Shaping an antibody Fv against a DsrE family protein

The target is a DsrE family protein from unclassified Thermoplasmatales, possibly a single domain of it. The binder is an antibody Fv with a heavy chain (HC) and a light chain (LC), each numbered sequentially. Every structure and outcome here is computed, and no affinity has been measured.

Target: MTGRALIIISSGEEAREKAMTGIMYAVNAKKNNWLDDVRLMFFGPSEKLILSEDEEIRNSMEAIRKAGLVPTACKAIARNEDIEPKLIKNGVNVEFVGTTISNLIREGYSVLTF

Starting design: VH: QVQLQESGPGLVKPSETLSLTCSVSGGLSKFMLATWIRQPPGKGLEWVGYIIPQLFPDYNPSLKSRITISVAPSKNHFSLELTSMTAADTAVYYCARSSSSQPSAFGYWGQGTLVTVSS VL: DIVMTQSPVSLPVTPGEPASISCNSSQSLLDPFGQTRLDWYLQKPGQSPKLMIYLASNRFFGVPDRFSGSGSGTDFTLKISRVEAEDVGVYYCMQDLRDHDTFGPGTRVDIK

Predicted starting complex, target first:
Amino acid sequence: MTGRALIIISSGEEAREKAMTGIMYAVNAKKNNWLDDVRLMFFGPSEKLILSEDEEIRNSMEAIRKAGLVPTACKAIARNEDIEPKLIKNGVNVEFVGTTISNLIREGYSVLTF
Amino acid sequence: QVQLQESGPGLVKPSETLSLTCSVSGGLSKFMLATWIRQPPGKGLEWVGYIIPQLFPDYNPSLKSRITISVAPSKNHFSLELTSMTAADTAVYYCARSSSSQPSAFGYWGQGTLVTVSS
Amino acid sequence: DIVMTQSPVSLPVTPGEPASISCNSSQSLLDPFGQTRLDWYLQKPGQSPKLMIYLASNRFFGVPDRFSGSGSGTDFTLKISRVEAEDVGVYYCMQDLRDHDTFGPGTRVDIK
């Protein structure tokens, strides 16, 4: 039995601690091989949160990079908020995520949302 | 203003465990990179390992079996334990922290503390 | 692990003259996002190291503009356009590409 998770971070500044908890889990699970695969996605208000200049946010994005995670964000939201270039500059893969999420579910990924 | 200060014994007997603490006056956030670096007398810098609070630490592979790096129970401290000390572990031990403007680089350093392993 | 080397081991300098220090890595330091994960530190006599250059070419806060970094892939250079007496010390390159950091062996810069 393979353990594979898709971690979706939706919470933005309005629920910062919830977003940070999701990031903490994804990074720890990846670093310690708790699962066979970990996928990280920013889908919703979190797409703006991760662009904050706040020290905690900057450090959390670096922790994601050092763990070897390449997060994905939704292109539709990124375009609507005019933040797509900033997300790419911050190491976030930007794509239309509806089919990505659905395909991972069909592949048997467990989905956790934060 | 961020200031780091190492504390711990300056002399350790062979085979015993070194315990050092670093206090960080500017604080440690959940994802701030906190690191230990050592320098044997007359030699270069060696990365020992780091911890990002809330996450598991990463260690220098050559030392991994002997290291524990942790955040102290009181906020704003992180610690190093290095077991089975030998003369080869005699060094100045530095703690360091990343800066918010460049989180991957060590922008803040302690003054260093010399640890001597008596033979 | 990524092995870092530096040359020269010792670099005697005359104040006012340029100086150049090389650093080489055993593998590319280019991360998946196009950033070169190479930093430079200076340790002045009797002092703790201090950050000079990050991401190969960016000067850290307070570092004079006579210092510049360059290079990509596996070959890196730190240049001082006009050496001053305060620039003496040991220069270390460091890579932080992934979860294991490594320092180069250091280049000692001294006045002739």

The starting design sits on a largely helical surface. HC F31 and L55 cover a hydrophobic patch that includes target M20, M24 and V27, while CDR-H3 lies along target E55, N59 and E62. The LC meets target R65, K66 and the loop that follows. Salt bridges dot the interface, among them HC K30 to target E17, HC D58 to target K31 and LC D101 to target K66.

Round 1. Carrying LC R37→E/D96→N, the binder is predicted to improve on the starting design. In CDR-L1, R37 pairs with target E62 but lies against the like-charged R65; E37 reverses this, bridging to R65 while sitting near E62. In CDR-L3, N96 removes a negative charge beside target E62 and extends its backbone hydrogen bonding from R65 to K66. Better charge matching is a plausible cause, though neither replacement is isolated. Both carry forward as the running best.

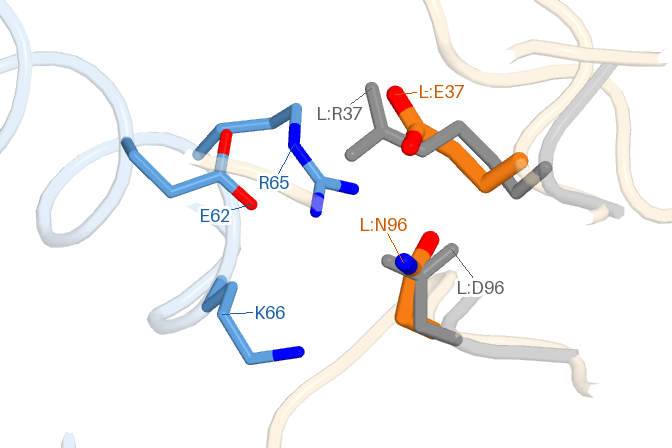
LC R37→E/D96→N, with old side chains in gray, new ones in orange and target E62, R65 and K66 in blue. In every panel, a dashed line is a polar contact in that particular model; some don't hold up in repeat predictions, and the text doesn't count them.

Round 2. The modelled grip of the HC S100→Y/LC N96→Q variant loosens relative to the running best. In CDR-H3, Y100 keeps serine's contact with target E55 and adds a backbone hydrogen bond to R58. The longer LC Q96 loses the bond to target K66, and LC P32 leaves target V70. These losses may outweigh the gains, and the pair is dropped.

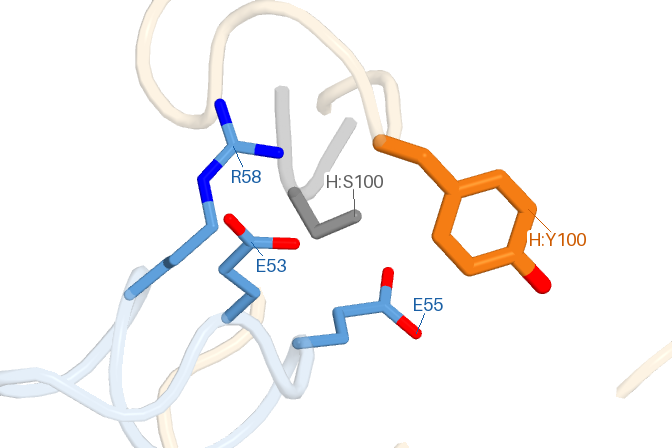
HC S100→Y near target E53, E55 and R58.

Round 3. Computed against the running best, HC K30→Y/L33→V is strongly negative for binding. Beforehand, these CDR-H1 positions differ greatly: K30 bridges to target E17 and touches E56, while L33 only grazes N59. Afterwards the binder has no reliable placement, so new contacts cannot be read. Removing a positive charge between acidic residues is a reasonable suspect, but the valine could also disturb the loop. Neither is kept.

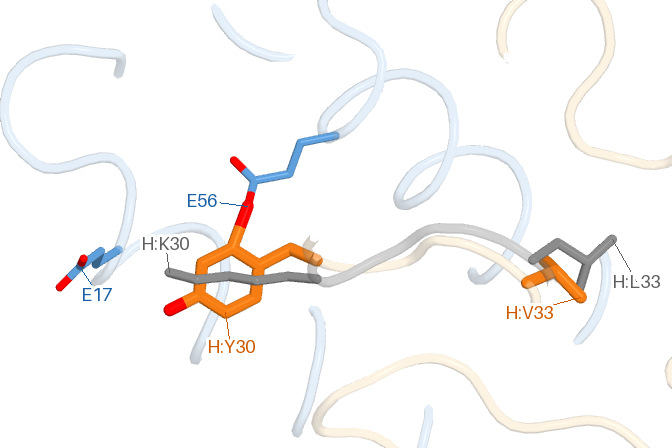
HC K30→Y/L33→V, shown with target E17 and E56.

Round 4. HC Q54→G produces predicted binding about equivalent to the running best. This CDR-H2 glutamine rests on target M24; glycine gives that up and makes a backbone hydrogen bond to N28, while HC I52 leaves target A63. The glutamine side chain seems to contribute little, but with no clear gain it stays.

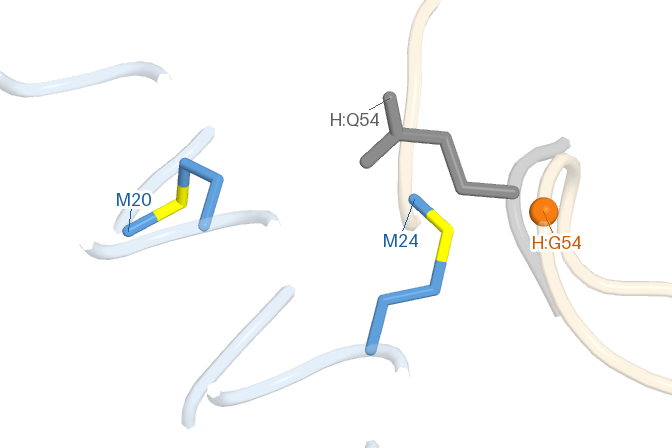
HC Q54→G beside target M20 and M24.

Round 5. Carrying HC Q54→Y, the binder is essentially unchanged in predicted binding. Tyrosine preserves the contact with target M24 and also makes the backbone bond to N28. Since both glycine and a large ring are tolerated, the position appears permissive. The running best stands.

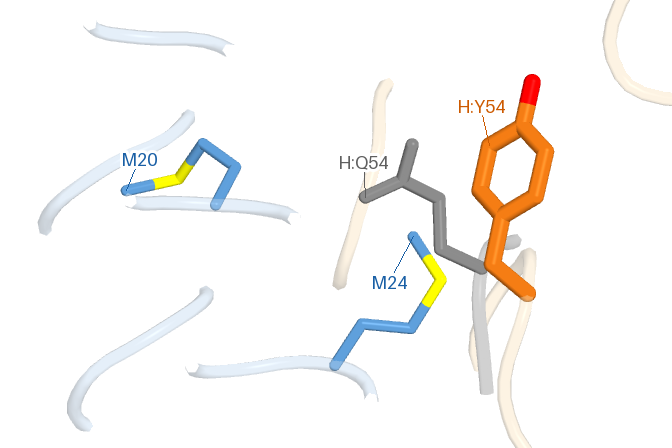
HC Q54→Y beside target M20 and M24.

Round 6. The predicted grip of the HC K30→R variant tightens. Lysine forms a salt bridge with target E17 and merely touches E56, whereas arginine bridges to both and also lies against M20. Its longer reach and broad guanidinium group probably suit this acidic spot. HC F56 loses contact with target N28, yet the replacement joins the running best.

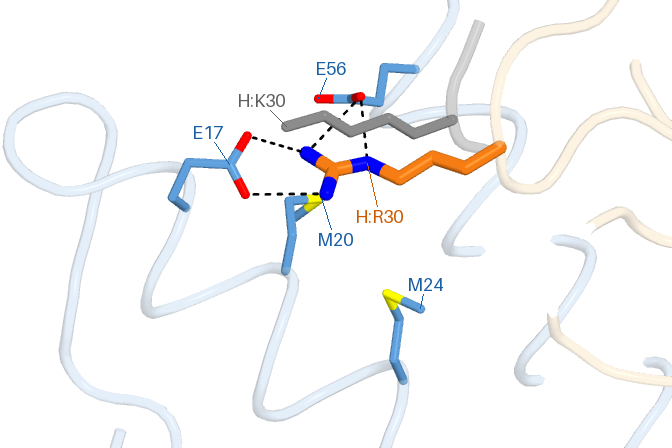
HC K30→R among target E17, M20, M24 and E56.

Round 7. For HC Q54→L/F56→N, the computed outcome is negative for binding. L54 still touches target M24. In the running best, the CDR-H2 ring of F56 spans target V27, K31, K66 and A67; asparagine trades that packing for hydrogen bonds to N28, K31 and N32. Given the tolerance at HC 54, losing the ring is the likelier cause, although it is not tested alone. The pair is discarded.

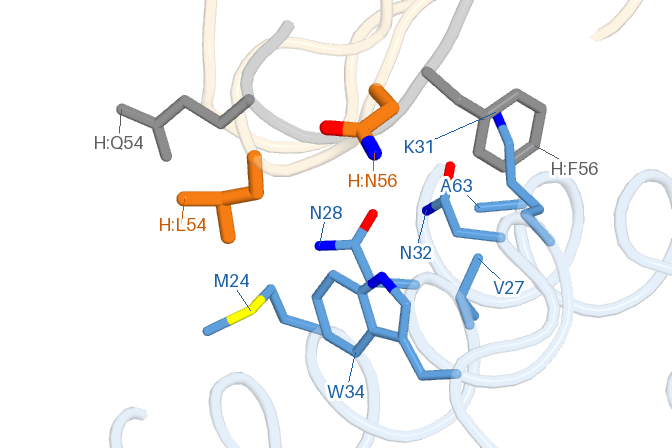
HC Q54→L/F56→N near target M24, V27, N28, K31 and N32.

Round 8. HC D58→E/LC D101→Q produces looser predicted binding than the running best. In CDR-H2, E58 retains the salt bridge to target K31. In CDR-L3, neutral Q101 forfeits the bridge to target K66 and hardly reaches it. That lost charge pair may explain the decline, though HC I52 also leaves target A63. Both aspartates stay.

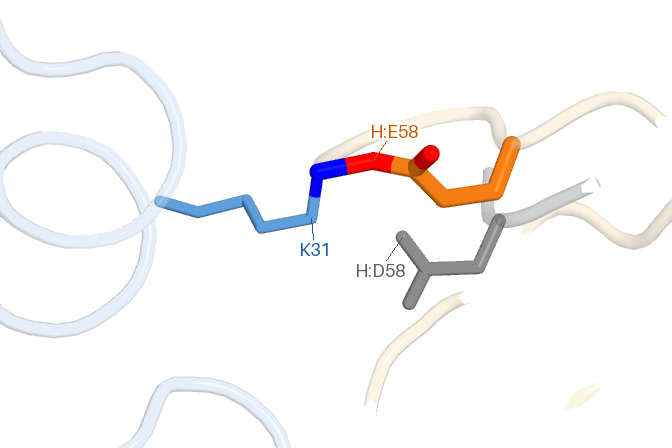
HC D58→E beside target K31.

Round 9. Carrying LC R98→G, the binder is expected to bind about as well as the running best. This CDR-L3 position hydrogen bonds to target K66 through its backbone, which glycine does equally. The side chain therefore looks dispensable, but removing it brings no benefit, and R98 remains.

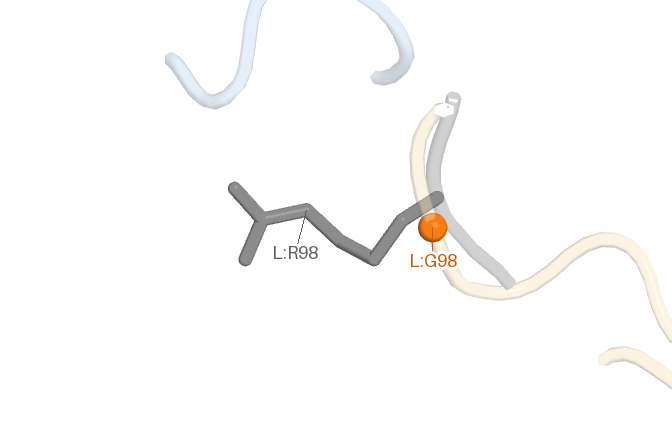
LC R98→G, with no target residue close enough to be drawn.

Round 10. The modelled grip of the HC R30→K/LC F33→Y variant loosens. Returning to lysine sacrifices the bridge to target E56 and the contact with M20. In CDR-L1, Y33 stays against target R65 and G91 and hydrogen bonds to the L69 backbone, but leaves V70. Round 6 suggests that the lysine accounts for at least part of the loss, leaving the tyrosine's own effect uncertain. Neither is retained.

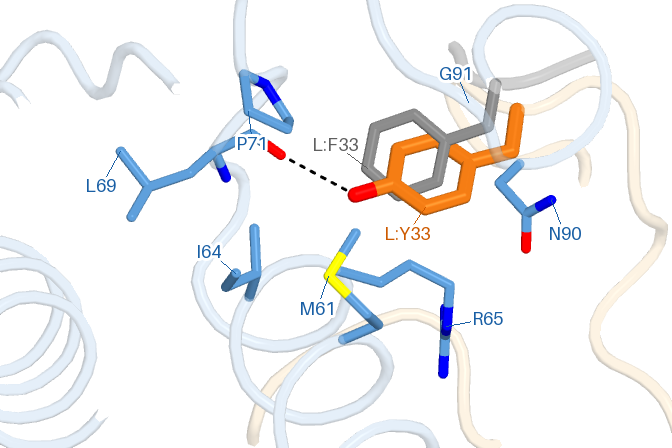
LC F33→Y near target R65, L69, P71 and G91.

Round 11. Computed against the running best, HC I52→F is positive for binding. In CDR-H2, isoleucine touches only target A63, while phenylalanine covers E62 as well. Backbone hydrogen bonds also appear from HC Q54 and F56 to target N28. Alanine's small side chain probably leaves room on this helix for a broad ring. F52 enters the running best.

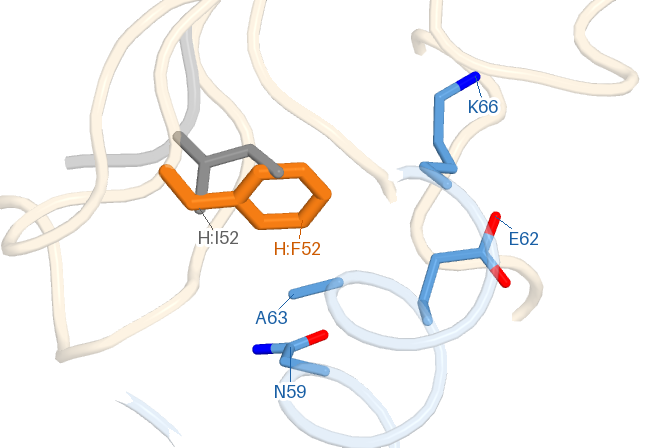
HC I52→F against target N59, E62, A63 and K66.

Round 12. HC L55→F/LC D99→A produces much looser predicted binding. In CDR-H2, F55 keeps leucine's contacts with target M24 and V27 and adds I23 and A63, but HC R30 loses target M20 and HC F31 loses target S60. In CDR-L3, position 99 only brushes target K66 before and after, although alanine removes a negative charge from a basic neighbourhood. The pair is set aside.

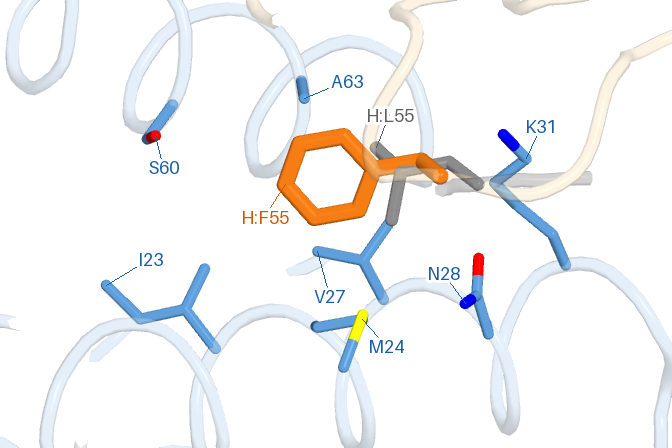
HC L55→F among target I23, M24, V27, S60 and A63.

Round 13. Carrying HC L55→F alone, the binder is impaired in predicted binding. The ring makes the same new contacts, and CDR-H1 again loses target M20 and S60, suggesting that the extra bulk displaces its neighbours. The decline is smaller than in round 12, so LC D99→A probably adds a cost there. L55 stays.

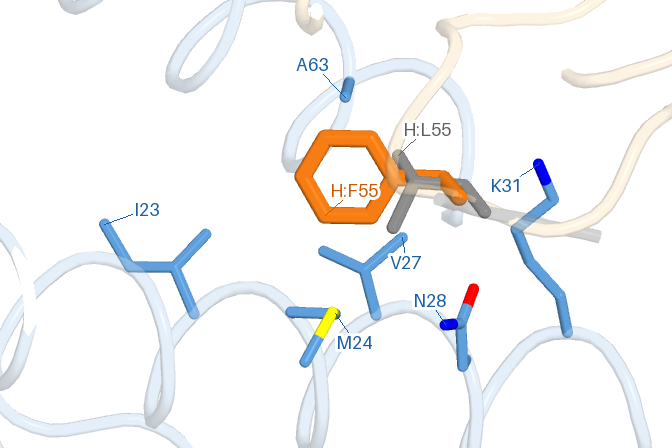
HC L55→F near target I23, M24, V27 and A63.

Round 14. The predicted grip of the HC S98→P/S100→A variant tightens. Both lie in CDR-H3, and position 98 makes no consistent target contact as either residue. A100 exchanges a backbone hydrogen bond to target R58 for contact with E55. HC S29 gains hydrogen bonds to target E55 and N59, while CDR-H2 loses backbone bonds to N28 and K31. Proline may favor a useful loop shape, but the contacts cannot apportion credit. Both are carried forward.

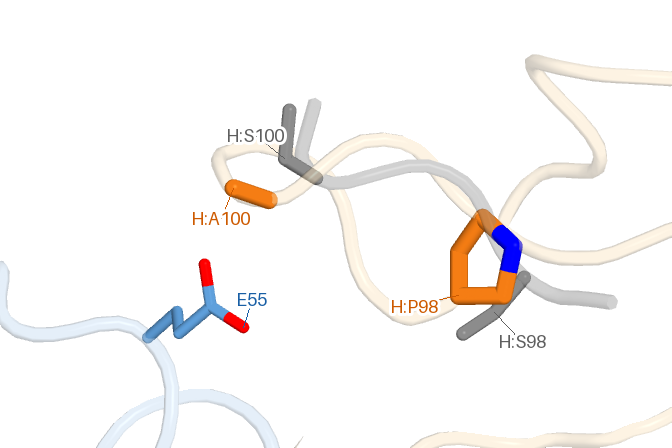
HC S98→P/S100→A near target E55.

Round 15. For HC F56→Y/S104→I, the computed outcome is strongly negative for binding. Y56 hydrogen bonds to the backbone of target A63 and A67 but loses K66. In CDR-H3, S104 scarcely meets target E62 and R65, whereas the bulkier I104 presses against K66. LC F33 also leaves target P71. Crowding around the target lysine is possible, but the contacts do not explain so large a fall. Neither is adopted.

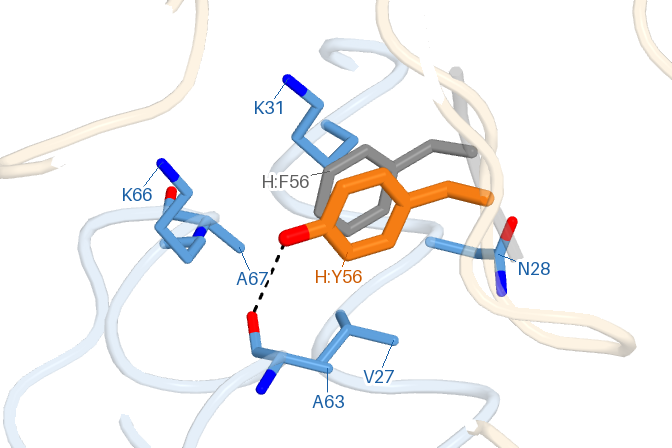
HC F56→Y among target V27, K31, A63, K66 and A67.

The best design overall comes from round 14 and combines HC K30→R/I52→F/S98→P/S100→A with LC R37→E/D96→N. Its interface is confidently modelled, and it is predicted to bind far better than the starting design.

Final design: VH: QVQLQESGPGLVKPSETLSLTCSVSGGLSRFMLATWIRQPPGKGLEWVGYIFPQLFPDYNPSLKSRITISVAPSKNHFSLELTSMTAADTAVYYCARPSASQPSAFGYWGQGTLVTVSS VL: DIVMTQSPVSLPVTPGEPASISCNSSQSLLDPFGQTELDWYLQKPGQSPKLMIYLASNRFFGVPDRFSGSGSGTDFTLKISRVEAEDVGVYYCMQNLRDHDTFGPGTRVDIK

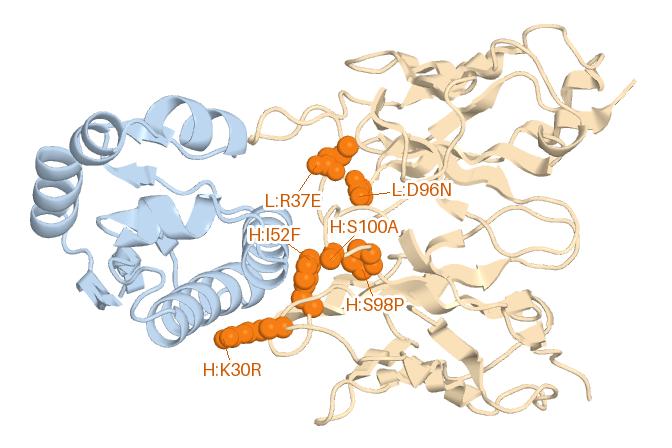
The final complex, with the target in pale blue, the binder in pale orange and side chains that differ from the start as orange spheres.

Against this target, the predictions favor matched charges around closely fitted hydrophobic side chains. The clearest preferences are arginine at HC 30 for target E17 and E56, phenylalanine at HC 52 over target E62 and A63, and leucine rather than phenylalanine at HC 55 against target M24 and V27.

Combined replacements give more tentative support to phenylalanine at HC 56, proline and alanine at HC 98 and 100, and asparagine at LC 96. They also favor acidic residues facing the target's basic ones: LC E37 at R65, LC D101 at K66, and HC D58 and LC D99 at K31. HC 54 and LC 98 appear tolerant and offer little gain. The predictions argue against neutralizing these charge pairs, trading aromatic packing for polar contacts, or adding bulk that wins local contacts at a neighbouring loop's expense.